# Substitutions in a minibinder for a Coriobacteriia solute-binding protein

The target was a solute-binding protein family 3/N-terminal domain-containing protein from Coriobacteriia.

Target sequence: MLLDGEIDLICGCYSIADSRLENFDFSPAYYDDKVVAVVQNSSMTETIDDLKGRSFGTMAGSNAAPLLSIKLYEIGFSDGEVVTANEDNSDCTFDTWRLLQFPSYQELSDALEAGDVDAMVLDSAIAQTYLDDKRAVLEDFVVAEQSYGVATQKGSELSQPVADAVQEMLDDGTIEALVNKWN

Starting binder sequence: SDDDDARKLSKLQSFVSKFLRFIKKQIEKGNVDPKIAVLLIDILMYIQKKFIKKAKGPSEEDIEEFEEIEEEAEEVEKEIRKKKKKAKKKQ

This is the structural model for those sequences.
């Protein structure tokens, strides 16, 4: 969402390991989320170990792919080494899993339904758009914690006033009220 | 200074206007949770109000721009609410 080449954008999502933070200033976080794995109920996938040897899908350009590869290495699922990759890295094979990247979340969702990937990995907030009664979030597996902040160009004269405004809204309960308004 | 405050307000308004056009398109594509989109829209509108309160005599053009942005934001939120209602009916 952050880097559309046609429009300078306010980023809503970041993680500590996100290298994109070097290009932006961020307000305090106004919302916290996580990166999760969504599976089809028909696959009978209950734990991350059920996905050994299987395919994971992400949206190209999101942080999900690098966060996923780090997480799978950290928990001992994968050795973290790419065995093969195509030219643009949209199809990468690791020792214990395969990464497929899609140009949109709709195409990723269609791929999960078709069985072209065994899990779709994305921010939980975005996943809500694509959940239905045929799908489940893999409960014992969180790829990463994410925070949402208002992004501005690094060094912008707007960075501090925007950050101050968000902090005031956090302190006086305005952010909490806005979050609850839309639940 | 007054000129400094006015310039910052104008930059913020341009930014929010661009954001509203972008987020509307992303909602149509299904690339963003409507709840997160509305939350961010509401936050940006509150920030704009704070900038206007800080500005010592914003121009009539700046006030009109804020009102136009506010109307656009309300239309985007209305479309989001409408889509949420339709999604619930399909369940």
């Amino acid at each position: 969402m952050l880097l559309d080449g046609e429009i300078d954008l306010i980023c809503g999502c970041y993680s500590i390991a996100d290298s994109r933070l070097e290009n932006f200033d961020f307000s305090p976080a106004y919302y916290d989320d996580k990166v999760v794995a969504v599976v089809q109920n028909s696959s009978m996938t209950e734990t991350i170990d059920d996905l050994k040897g299987r395919s994971f899908g992400t949206m190209a350009g999101s942080n999900a792919a690098p966060l996923l590869s780090i997480k799978l290495y950290e928990i001992g699922f994968s050795d973290g080494e790419v065995v093969t990759a195509n030219e643009d890295n949209s199809d990468c094979t690791f020792d214990t899993w395969r990464l497929l990247q899609f140009p949109s979340y709709q195409e990723l969702s269609d791929a999960l339904e078709a069985g072209d990937v065994d899990a779709m990995v994305l921010d939980s907030a975005i996943a809500q758009t694509y959940l239905d009664d045929k799908r489940a979030v893999l409960e014992d597996f969180v790829v990463a914690e994410q925070s949402y902040g208002v992004a501005t160009q690094k060094g912008s004269e707007l960075s501090q006033p925007v950050a101050d405004a968000v902090q005031e809204m956090l302190d006086d309960g305005t952010i909490e009220a806005l979050v609850n308004k839309w639940n | 200074s007054d000129d400094d405050d006015a310039r910052k307000l104008s930059k913020l308004q341009s930014f929010v206007s661009k954001f509203l056009r972008f987020i509307k398109k992303q909602i149509e594509k299904g690339n963003v949770d409507p709840k997160i989109a509305v939350l961010l829209i509401d936050i940006l509108m509150y920030i704009q109000k704070k900038f206007i309160k800080k500005a010592k005599g914003p121009s009539e053009e700046d006030i009109e721009e804020f009102e136009e942005i506010e109307e656009e934001a309300e239309e985007v939120e209305k479309e989001i609410r409408k889509k949420k209602k339709k999604a619930k009916k399909k369940q």

Every structure and binding outcome here was predicted by computation rather than measured.

## 1. Positions 15 and 44

Changing binder phenylalanine 15 to tryptophan and leucine 44 to phenylalanine made predicted affinity far lower, so the starting sequence remained the working design. Phe15, in helix 1, had rested against target Leu9 and Ile10, while Leu44, in helix 2, grazed target Val150. The larger rings may have crowded the interface, but the variant could not be placed reliably.

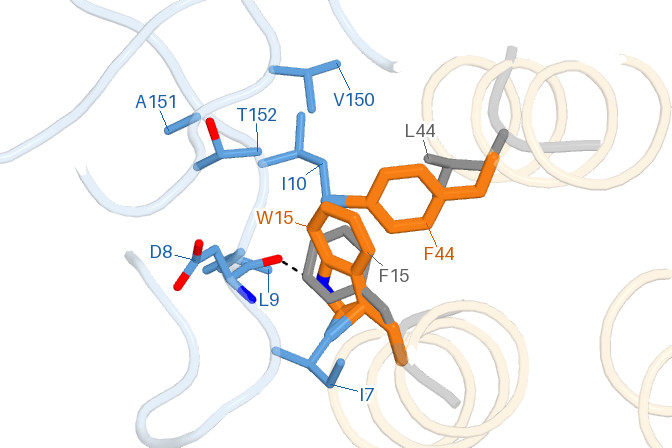
Phenylalanine 15 to tryptophan and leucine 44 to phenylalanine, with old side chains gray, new ones orange, and target residues including Leu9, Ile10 and Val150 blue. The close-ups each come from a single predicted structure, whose polar contacts are dashed; a bond that most other predictions lack is treated as absent in the text.

## 2. Positions 44 and 51

With leucine 44 to arginine and phenylalanine 51 to arginine, predicted affinity was much lower. Arg44 gained a salt bridge to target Asp8, but Arg51 lost the phenyl ring's contact with target Leu158. Placing charges against a largely hydrophobic surface probably cost more than the bridge returned.

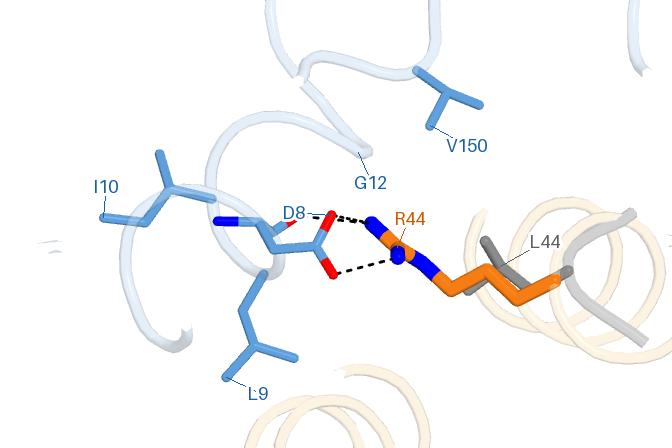
Leucine 44 to arginine, near target Asp8 and Val150.

## 3. Positions 31 and 40

Asparagine 31 to glutamine and leucine 40 to methionine gave higher predicted affinity, and both entered the working design. In the binder's loop, the longer Gln31 reached target Met59 and hydrogen-bonded to the backbone of target Pro103. In helix 2, flexible Met40 met target Cys11, whereas leucine had met Tyr30. Binder Gly30 also gained a backbone hydrogen bond with target Tyr105. Better loop anchoring may have helped, though neither substitution was tested alone.

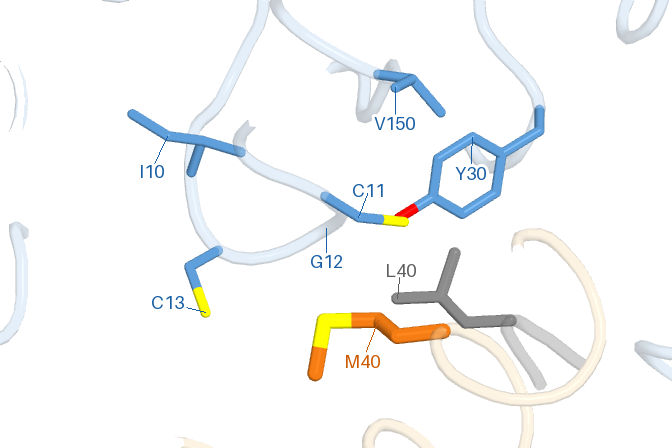
Leucine 40 to methionine, near target Cys11 and Tyr30.

## 4. Positions 22 and 87

Predicted affinity hardly moved with phenylalanine 22 to tyrosine and alanine 87 to valine, and neither was kept. Phe22 had only brushed target Met1, and neither new side chain engaged the target steadily. Binder Met40 and Leu44 lost contact with target Cys11 at no evident net cost.

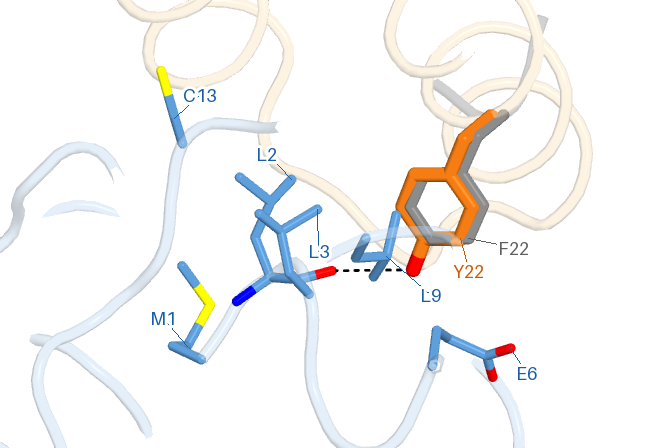
Phenylalanine 22 to tyrosine, near target Met1, Leu2 and Leu3.

## 5. Positions 33 and 46

The variant combining aspartate 33 to asparagine with tyrosine 46 to isoleucine had higher predicted affinity and became the working design. Loop residue 33 switched its hydrogen bond from target Thr129 to Asp123, a carboxylate that a neutral amide should suit better than another acid. Ile46 retained target Met169 but gave up Thr174 and Leu178. Meanwhile, binder Lys35 settled against target Tyr31 and Ala125 and bonded to the Val179 backbone. Either substitution could have driven the gain.

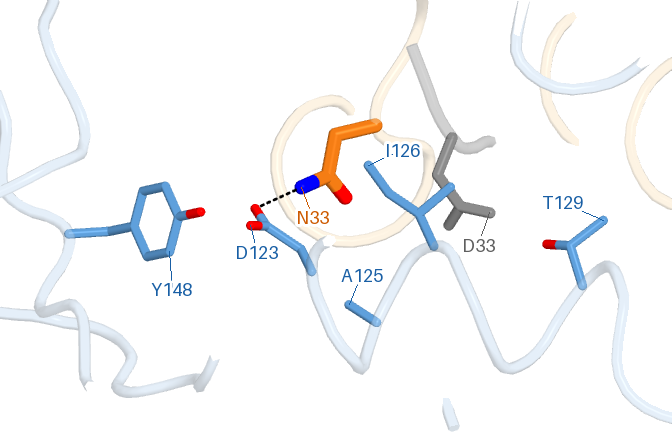
Aspartate 33 to asparagine, near target Asp123, Ile126 and Thr129.

## 6. Positions 22 and 47

Phenylalanine 22 to isoleucine and isoleucine 47 to tryptophan left predicted affinity about the same and were set aside. The broad indole reached target Leu158 and Pro161, but binder Lys8 and Phe51 lost their hold on Leu158, and residue 22 left target Leu3. Packing seemed to be redistributed more than increased.

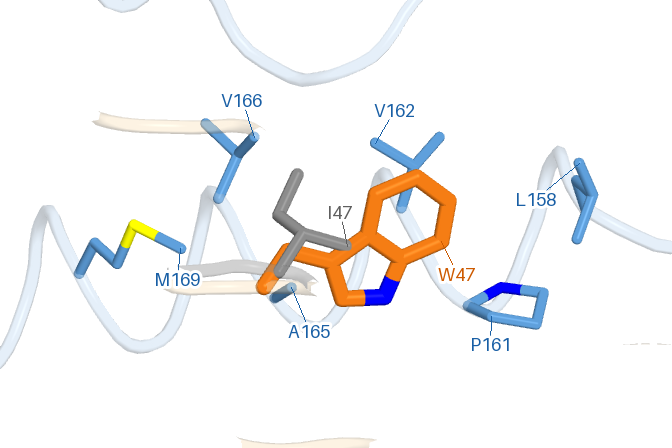
Isoleucine 47 to tryptophan, near target Leu158, Pro161 and Val162.

## 7. Positions 18 and 37

Predicted affinity was higher after lysine 18 to serine and alanine 37 to aspartate, so both were carried forward. Lys18, in helix 1, had skimmed target Gly5 and Ile7. Neither Ser18 nor Asp37, in helix 2, touched the target consistently, and the contacts did not explain the improvement.

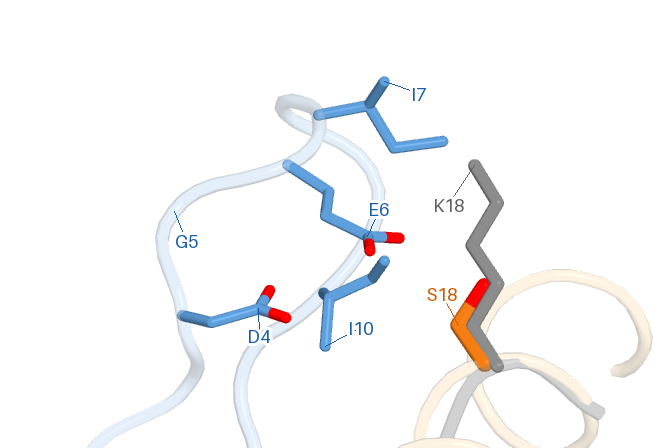
Lysine 18 to serine, near target Gly5 and Ile7.

## 8. Positions 39 and 87

Leucine 39 to proline, together with alanine 87 to proline, sharply lowered predicted affinity. Leu39 had nestled among target Tyr30, Tyr31, Leu178 and Val179, whereas Pro39 met only Trp182. In helix 3, residue 87 lost target Tyr130. Proline lacks the backbone NH that helices use for hydrogen bonding, so distortion may have compounded the lost packing.

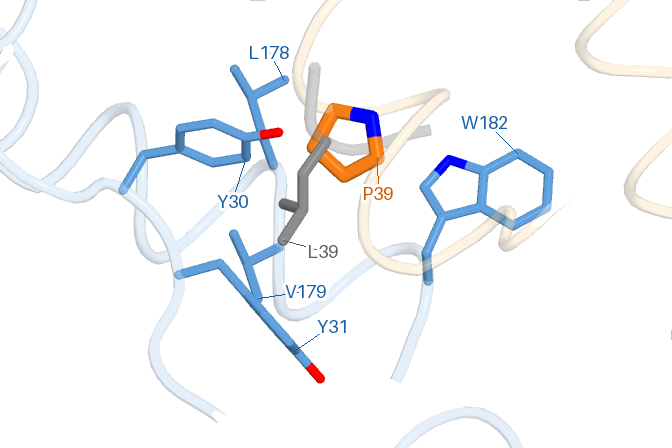
Leucine 39 to proline, near target Tyr30, Tyr31, Leu178 and Trp182.

## 9. Positions 25 and 31

Substituting lysine 25 to asparagine and glutamine 31 to arginine made little difference to predicted affinity, and the working design stood. Asn25 gave up a salt bridge to target Glu6. Arg31 preserved the contacts with target Met59 and Pro103 and added a hydrogen bond to the Ala60 backbone. Gain and loss may have cancelled.

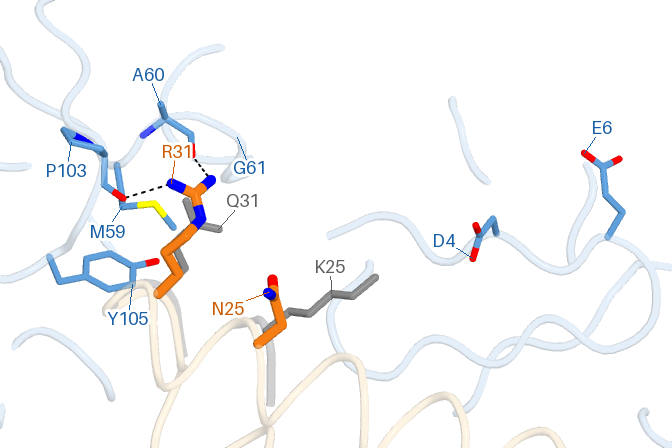
Glutamine 31 to arginine and lysine 25 to asparagine, with target Glu6, Met59, Ala60 and Pro103.

## 10. Positions 38 and 40

For valine 38 to phenylalanine with methionine 40 to tryptophan, predicted affinity was far lower. Phe38 still lay against target Trp182. Trp40 left target Val150 but gained hydrogen bonds to Tyr30 and the Gly12 backbone. Binder Lys35, however, lost its bonds to the backbones of target Val179 and Trp182, suggesting that the added bulk shifted helix 2.

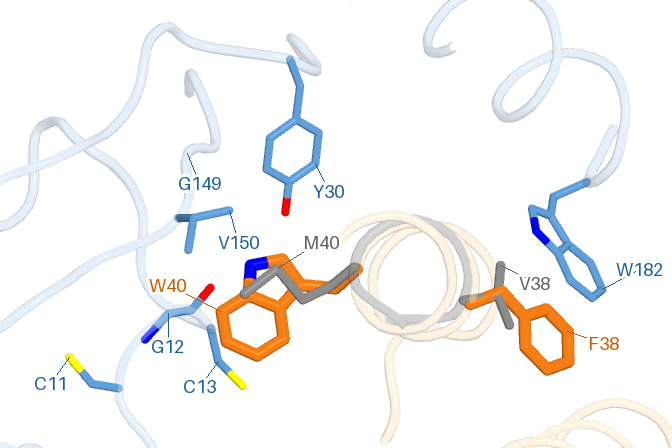
Methionine 40 to tryptophan and valine 38 to phenylalanine, with target Gly12, Tyr30 and Trp182.

## 11. Positions 30 and 42

Glycine 30 to serine and aspartate 42 to tyrosine lowered predicted affinity. Ser30 preserved the backbone bond to target Tyr105. Tyr42 still touched target Leu178 but lacked the aspartate's salt bridge to Lys181 and hydrogen bond to Trp182. Binder Lys35 also lost hydrogen bonds near the target's C-terminus, so disruption of this polar network was a plausible cause.

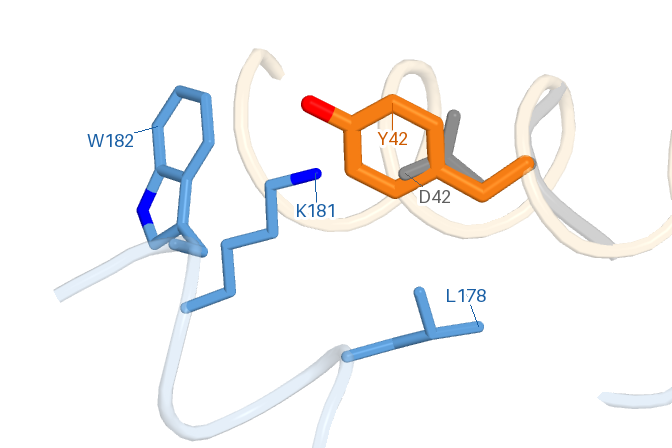
Aspartate 42 to tyrosine, near target Leu178, Lys181 and Trp182.

## 12. Positions 38 and 50

A variant with valine 38 to methionine and lysine 50 to histidine had lower predicted affinity. Met38 stayed on target Trp182. His50 replaced a salt bridge to target Glu168 with a hydrogen bond and no longer reached Met169. Shorter and mostly neutral, histidine probably suited the glutamate less well, although Met38 may have contributed.

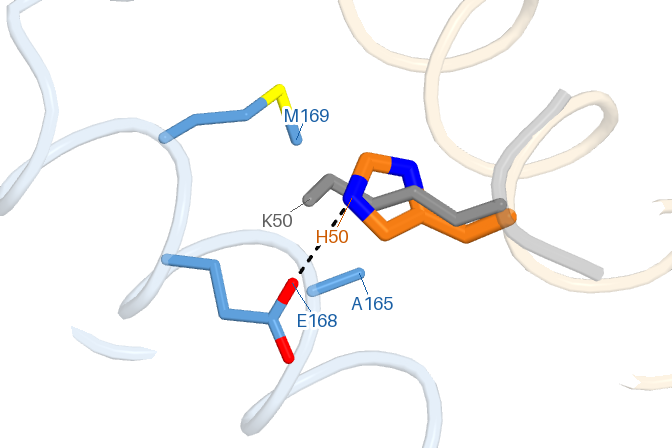
Lysine 50 to histidine, near target Ala165, Glu168 and Met169.

## 13. Positions 31 and 81

Predicted affinity was essentially unchanged by glutamine 31 to histidine and arginine 81 to aspartate, which were not adopted. His31, also a hydrogen-bond donor, reproduced the contacts with target Met59 and Pro103. In helix 3, the short Asp81 scarcely reached target Trp182, suggesting that arginine's packing there mattered little.

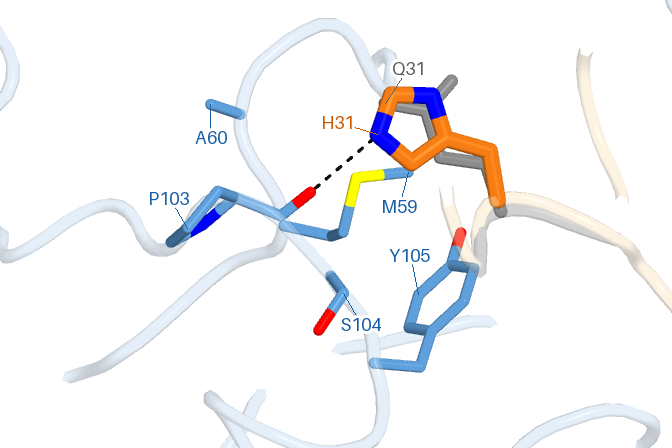
Glutamine 31 to histidine, near target Met59 and Pro103.

## 14. Positions 36 and 38

Isoleucine 36 to threonine and valine 38 to threonine yielded similar predicted affinity, leaving the working design in place. Thr36 still met target Tyr31 and Tyr148, and Thr38 still met target Trp182. Threonine is beta-branched like both original residues, and its shape apparently sufficed despite the polar hydroxyl.

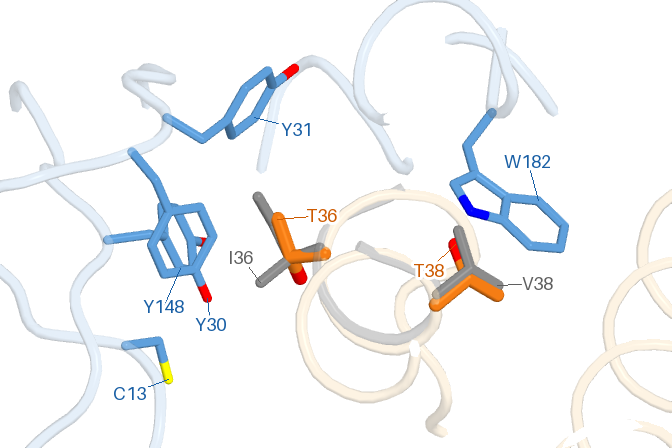
Isoleucine 36 to threonine and valine 38 to threonine, with target Tyr31, Tyr148 and Trp182.

## 15. Positions 42 and 47

After aspartate 42 to glycine and isoleucine 47 to tyrosine, predicted affinity was much lower. No dependable model of the complex emerged, so only the old contacts offered clues. Glycine removed the carboxylate paired with target Lys181 and may have loosened helix 2. Tyrosine's hydroxyl may have suited target Val162, Ala165 and Met169 poorly, while size alone seemed a weaker explanation because the Trp47 variant had been tolerated.

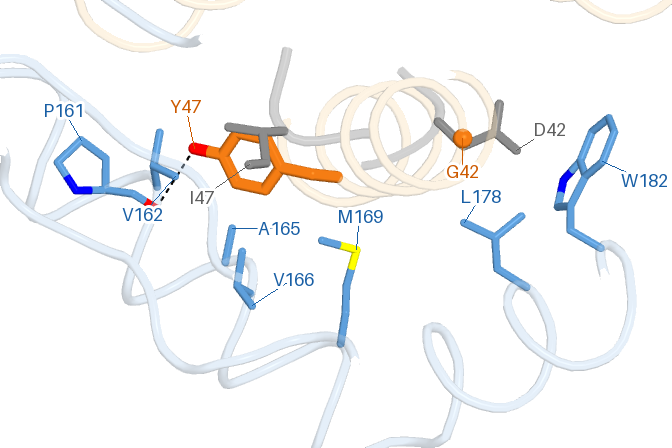
Isoleucine 47 to tyrosine and aspartate 42 to glycine, with target Val162, Met169, Leu178 and Trp182.

## 16. Positions 15 and 50

With phenylalanine 15 to tyrosine and lysine 50 to leucine, predicted affinity stayed roughly level, and neither was retained. Tyr15 kept target Leu9, traded Ile10 for Ile7 and Val150, and hydrogen-bonded to the Ala151 backbone. Leu50 lost target Met169 and the Glu168 salt bridge, which may have offset those gains.

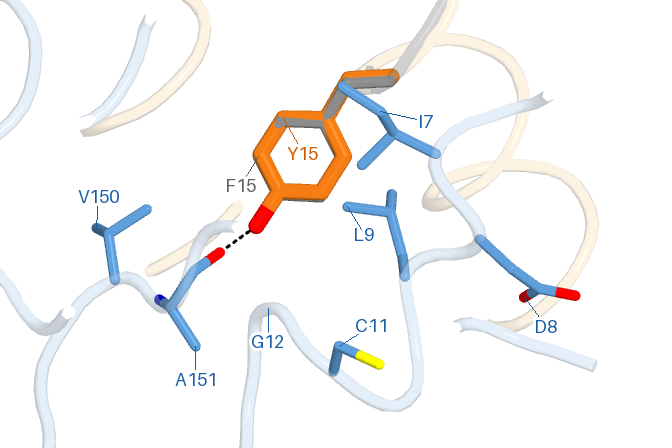
Phenylalanine 15 to tyrosine, near target Ile7, Leu9, Val150 and Ala151.

## The resulting design

Variant 7 was the best overall, with far higher predicted affinity than the start. It carried lysine 18 to serine, asparagine 31 to glutamine, aspartate 33 to asparagine, alanine 37 to aspartate, leucine 40 to methionine and tyrosine 46 to isoleucine.

Final binder sequence: SDDDDARKLSKLQSFVSSFLRFIKKQIEKGQVNPKIDVLMIDILMIIQKKFIKKAKGPSEEDIEEFEEIEEEAEEVEKEIRKKKKKAKKKQ

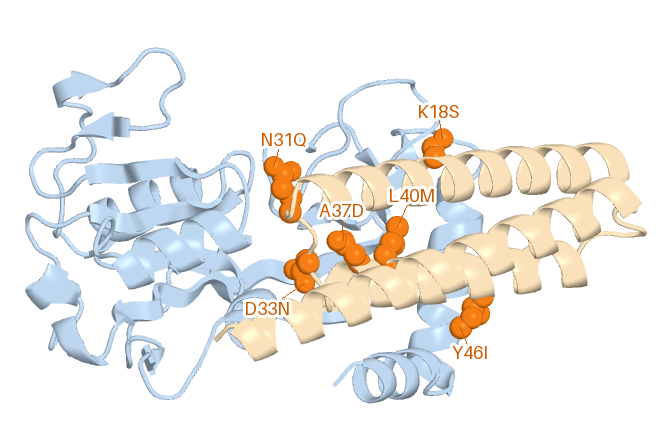
The final complex, with the target pale blue, the binder pale orange, and side chains that differ from the start as orange spheres.

## What the target wanted

Because substitutions came in pairs, each preference was an inference. The predictions favored a hydrophobic face on binder helix 2, with Leu39, Met40 and Ile43 around target Tyr30, and Ile46, Ile47 and Phe51 along the target helix containing Leu158 and Met169. Small branched side chains sufficed at binder positions 36 and 38, and phenylalanine or tyrosine suited position 15.

Around that core, they favored matched polar groups: a donor at binder position 31 for the target Pro103 backbone, a neutral amide at 33 for target Asp123, and lysine at 35 for the target's C-terminal backbone. Binder Asp42 and Lys50 supplied opposite charges for target Lys181 and Glu168.

The predictions disfavored helical prolines at binder positions 39 and 87, arginines at 44 and 51, larger rings at 15 and 44 together or 38 and 40 together, and loss of the carboxylate at 42.